The site on FlgN, a flagellar protein from Oscillospiraceae, poses a problem of mixed chemistry. It is a long helical surface where leucine, methionine and aromatic side chains lie among charged and polar ones, so a binder has to cover greasy patches without burying polar groups that have no partner.

The target sequence is: MSLSQVYEDYLQYLEELADTLEQMAEVTKAKNKAARVGDLVTVESLMKKEQVFSMTLRGMDIKREKMLSEMGLQGVPLSKLAENYPAELFDRARKTVERVQNRYTVFHSASEAARVTMEIALHDIERMLPENQPAPRRDKGEPPPRMKTDFRA

The starting design, a 65-residue helical minibinder, is: PKTPSEDEKDKIYKARIFDEIFIVKYMSFIVEKPPENVEEYIIEKLGVTKEEFKRYYKKLLEIVN

All structures and outcomes here are computed rather than measured, with each binding change reflecting how a structure predictor rates the interface. Each variant is built on and compared with the reference, meaning the best design up to that point.

## Variant 1: K14A

Binder K14, in helix 1, rests against target M47. With alanine in its place, computed binding goes up sharply. A14 hardly reaches M47 and the pose shifts, bringing binder R16 against target R115 and binder I63 against target E44, while some other contacts lapse. Removing a long, charged side chain beside the methionine probably lets the binder settle more comfortably. K14A is carried forward.

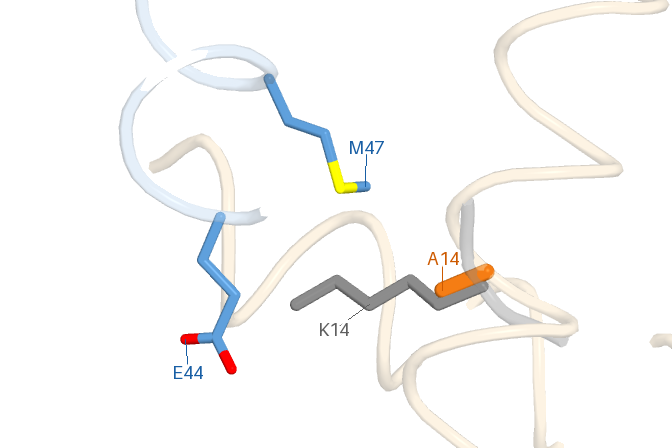
K14A beside target E44 and M47, with the old side chain in gray, the new one in orange and target residues in blue. These views use one predicted model apiece and draw its polar contacts as dashes; the text goes by what most predictions agree on, which may be fewer bonds.

## Variant 2: S5I + L60W

Binder S5, early in helix 1, only grazes target I125, M128 and L129, and binder L60 in helix 3 is just within reach of target M47. The pair is inferior by the score. I5 meets M128 and L129 and W60 lies on M47, but binder F18 loses M47. The tryptophan may crowd that region, although neither substitution is tested alone.

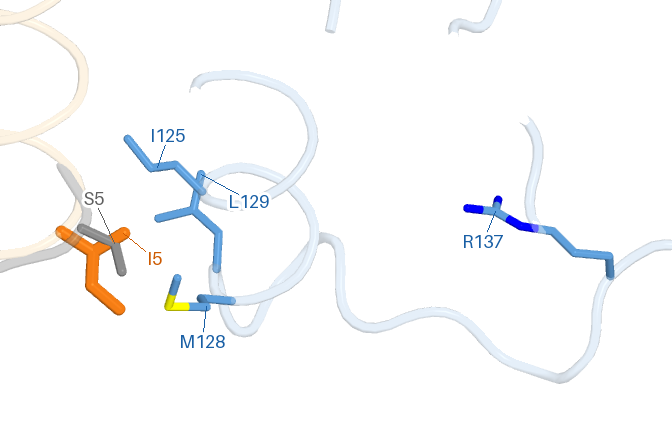
S5I with target I125, M128, L129 and R137.

## Variant 3: S5L + Y26L

Leucine replaces both binder S5, at the edge of the target's I125 patch, and binder Y26, which lies farther along helix 1 against target S54 and L57. The calculation favors this variant, and it becomes the reference. In a shifted pose, L5 covers target I125, M128 and L129, while L26 nestles among target L21, L57, Y104 and F107. Both plausibly bury more nonpolar surface, but their contributions cannot be separated.

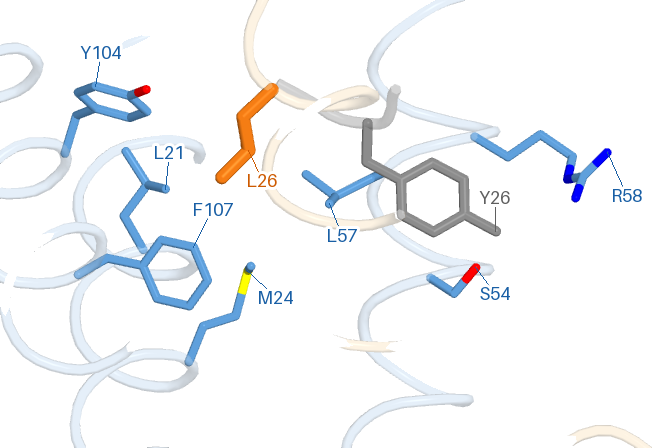
Y26L among target L21, S54, L57, Y104 and F107.

## Variant 4: F29K

Near the end of helix 1, binder F29 spreads across target L17, L57, M60, D61 and R64. Lysine here is expected to reduce affinity. It forms a salt bridge with D61 and still touches L17 and R64, but gives up L57 and M60. The new charge pair apparently does not repay the lost hydrophobic contact.

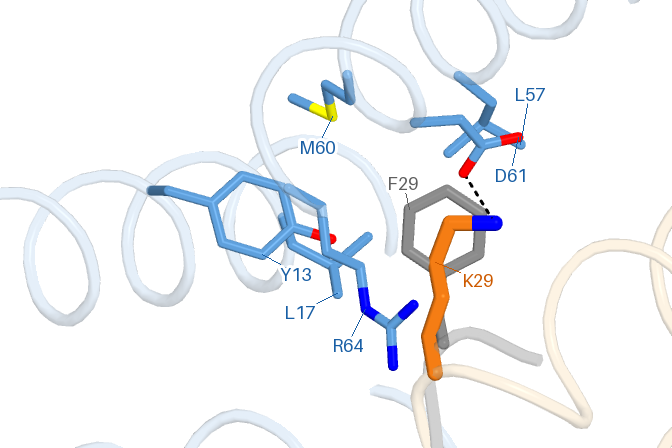
F29K facing target L17, L57, M60, D61 and R64.

## Variant 5: K9R

In the reference, binder K9 in helix 1 leans on target L129. Computed binding is essentially unchanged with arginine, so lysine stays. R9 keeps both the positive charge and the L129 contact, which may be why the exchange matters so little.

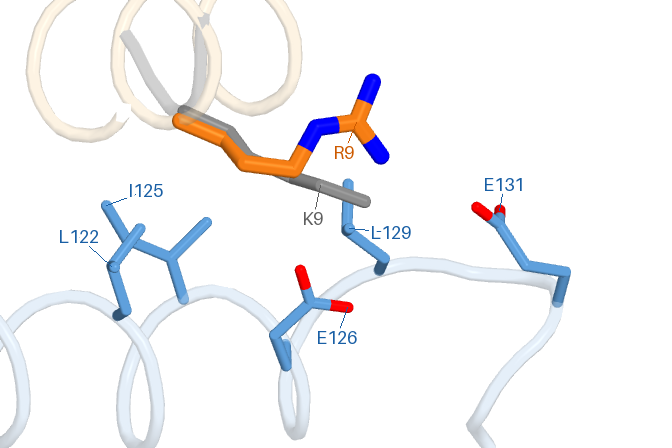
K9R near target E126, L129 and E131.

## Variant 6: I63Y

Binder I63 reaches from helix 3 to target E44 and M47. Tyrosine is strongly disfavored by the calculation. It touches the same residues, but binder V64 loses target M47 and binder A15 loses target M118. The larger ring may prop the surfaces apart, though these contact changes only partly explain so large a drop.

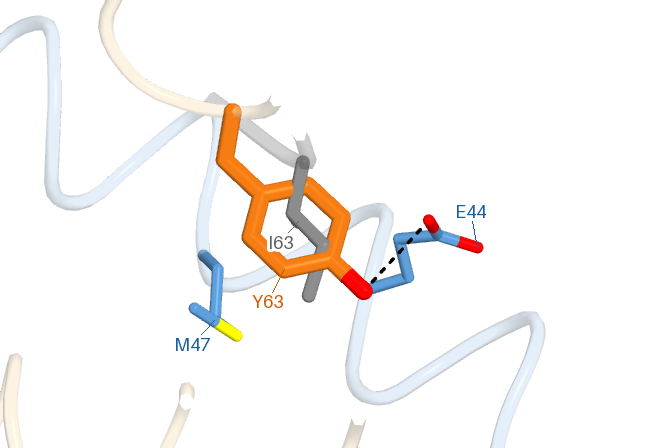
I63Y next to target E44 and M47.

## Variant 7: V64W

Binder V64, also in helix 3, sits against target M47 and Q51. With tryptophan, computed binding goes down. W64 retains only Q51, and binder F18 trades target M47 and Q51 for S54. A bulky ring here seems to disturb how helix 1 meets the same patch.

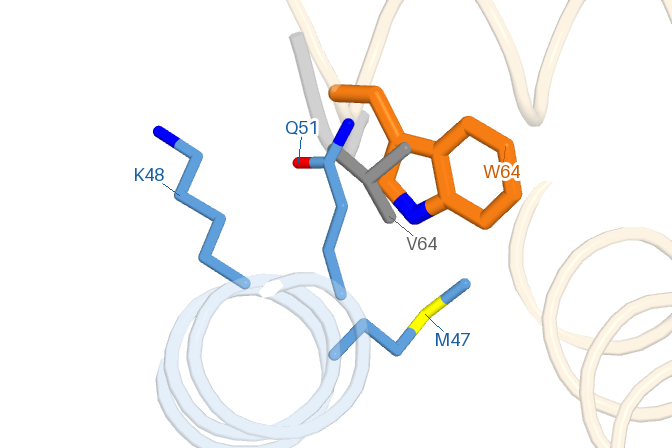
V64W with target M47, K48 and Q51.

## Variant 8: S28D + F29K

Late in helix 1, the backbone of binder S28 hydrogen-bonds to target R64, while binder F29 covers the patch around target L57 and M60. The double substitution is about level by the score and is not kept. D28 preserves the backbone bond, K29 pairs with target D61, and binder I30 and V31 gain target L78 and Y104, respectively. Since F29K alone is inferior, S28D appears to offset its cost, perhaps through these added contacts or by placing negative charge near the target's arginine.

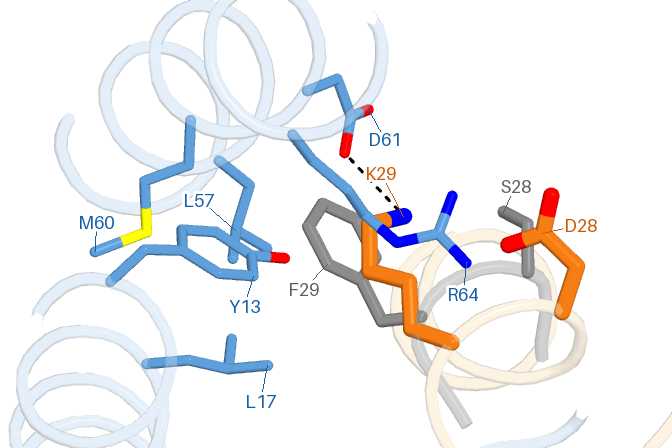
S28D + F29K near target L17, L57, M60, D61 and R64.

## Variant 9: V64R

Arginine replaces binder V64, the helix 3 residue touching target M47 and Q51. The result is far inferior by the score. Like tryptophan, the arginine keeps Q51 and loses M47. Both results suggest that a compact nonpolar side chain fits here, and the cost of drawing a charge out of water may add to this larger loss.

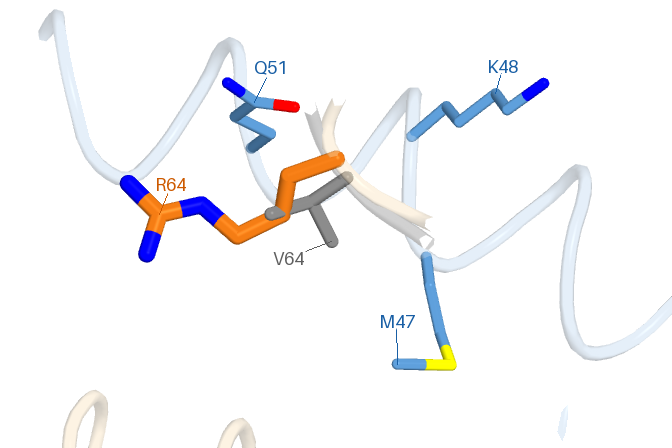
V64R alongside target M47, K48 and Q51.

## Variant 10: I12V + F18P

In helix 1, binder I12 contacts target L40, M118 and L122, and binder F18 contacts target M47, E50 and Q51. Computed binding falls steeply. The prediction cannot place this binder reliably, so there are no new contacts to interpret. Proline is the likelier cause, because it removes an aromatic ring and breaks backbone hydrogen bonding in mid-helix, but the shorter valine may also contribute.

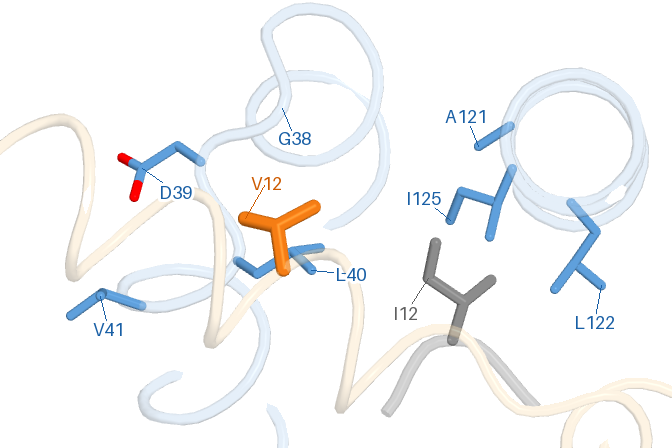
I12V, with the variant laid onto the earlier design's pose, near target L40, A121, L122 and I125.

## Variant 11: F22Y

Binder F22 projects from helix 1 among target M24, E50, F53, S54 and L57. Adding a hydroxyl to its ring is expected to reduce affinity. Y22 keeps all those neighbors and even gains a hydrogen bond to the E50 backbone, so the contacts do not explain the loss. Possibly, stripping water from the hydroxyl costs more than the bond returns.

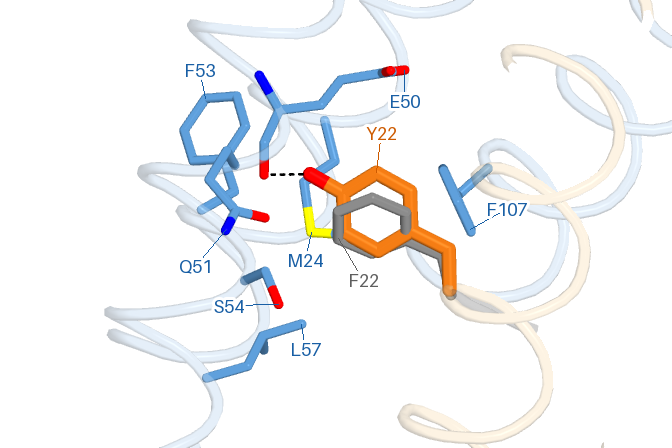
F22Y among target M24, E50, F53, S54 and L57.

## Variant 12: E6D

Binder E6, early in helix 1, lies near the like charge of target E131. The calculation shows no real preference for aspartate, and E6 remains. The shorter side chain is no longer close to E131 and merely brushes target L129, which suggests that the repulsion costs little.

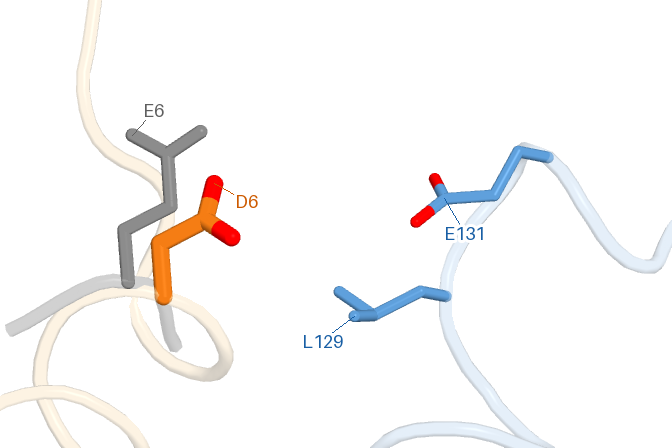
E6D beside target L129 and E131.

## Variant 13: D19Q + F22L

In the middle of helix 1, binder D19 forms a salt bridge with target K31 but also sits near the negative target E50. Binder F22 occupies the patch around target M24 and F53. Changing both leaves computed binding about where it is, and the reference stands. Q19 exchanges the salt bridge for a hydrogen bond to the backbone of target S111, while L22 keeps target M24, E50 and S54 but loses F53 and L57. The effects may be individually small or may cancel.

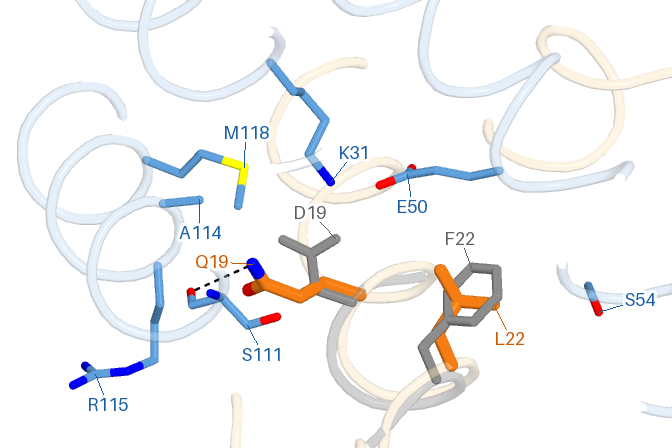
D19Q + F22L with target K31, E50, S54 and S111.

## Variant 14: F22T + I30W

This pair shrinks binder F22, on the target's M24 patch, and enlarges binder I30, which touches target Y104 from the end of helix 1. No clear change in affinity is predicted, and neither substitution is kept. T22 leaves the old patch for target F107, while W30 spans target L78, V100 and Y104. Extra burial by the tryptophan could be balancing the loss of the phenyl ring.

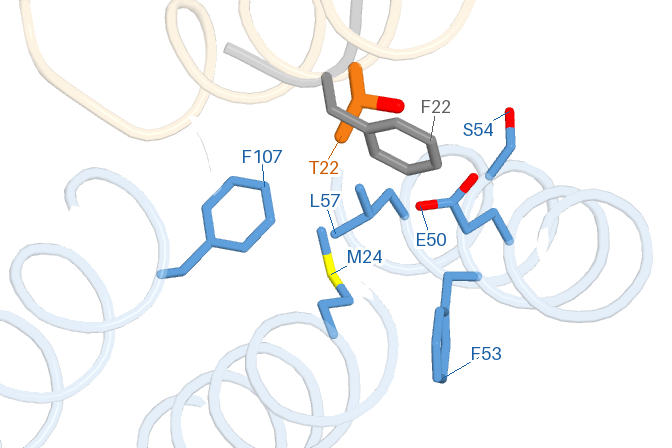
F22T amid target M24, F53, L57 and F107.

## Variant 15: F22L + V31G

Binder F22 contacts target M24, E50, F53, S54 and L57, and binder V31, in the loop after helix 1, rests on target P77. This combination is superior by the score and becomes the reference. L22 holds M24, E50 and S54, binder F18 and K25 gain target S54, and G31 only skims target P77 and L78.

Glycine may relax the loop while leucine lets the helix lie closer. However, the same S54 contacts appear with D19Q + F22L without a gain, so they are not a sufficient explanation, and neither substitution can be credited alone.

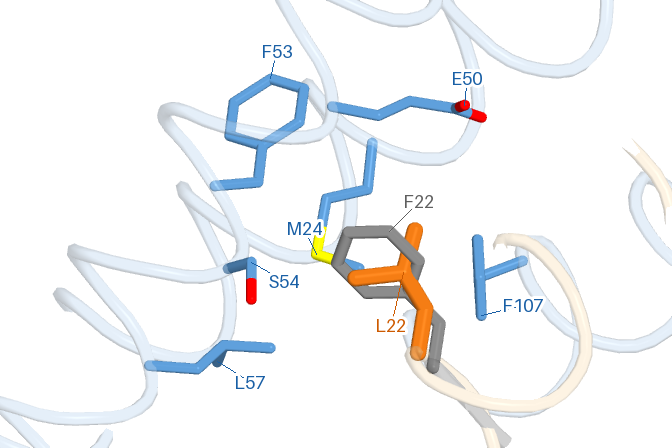
F22L surrounded by target M24, E50, F53, S54 and L57.

## Variant 16: L5M

Binder L5 covers target I125, M128 and L129 from the start of helix 1. Methionine comes out about equal in the calculation, so leucine is retained. M5 reaches the same residues, consistent with a patch that accepts either nonpolar chain.

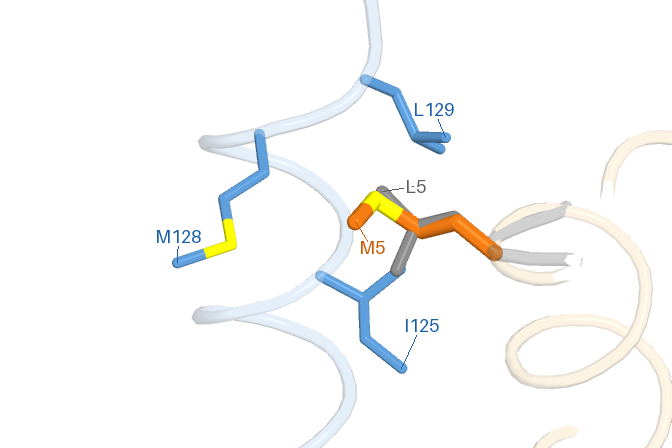
L5M against target I125, M128 and L129.

## The overall design and the target's preferences

The best design is variant 15, which carries S5L + K14A + F22L + Y26L + V31G. It is far superior to the start by the score, and its interface is predicted with confidence.

Its sequence is: PKTPLEDEKDKIYAARIFDEILIVKLMSFIGEKPPENVEEYIIEKLGVTKEEFKRYYKKLLEIVN

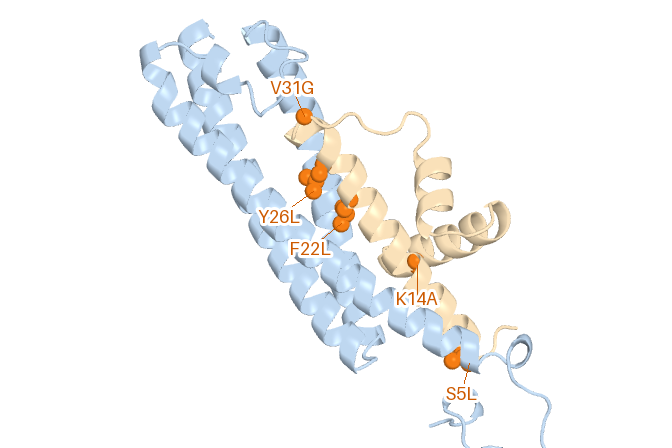
The whole final complex, with the target in pale blue, the binder in pale orange and side chains that differ from the start as orange spheres.

The predictions favor an unbroken helix 1 that lays a nonpolar stripe along FlgN. At one end, binder position 5 takes leucine or methionine against target I125, M128 and L129, and binder I12 meets target L40, M118 and L122. Binder F18 and L22 cover the middle, around target E50 and S54. Farther on, binder L26 sits among target L21, L57, Y104 and F107, and binder F29 covers target L17 and M60. Binder K9, K11, R16 and D19 flank the stripe with modelled salt bridges to target E126, E44, E119 and K31, respectively, though no variant isolates their value.

Around target M47, the calculation prefers compact nonpolar side chains: alanine at binder position 14, isoleucine at 63 and valine at 64. Glycine at binder position 31 is favored in combination with leucine at 22. On the binder, the predictions argue against large aromatics at 63 or 64, long positive side chains at 14 or 64, tyrosine at 22, lysine at 29 on its own, and probably proline in the middle of helix 1. They also caution that an added salt bridge or hydrogen bond need not improve a position already making good nonpolar contact.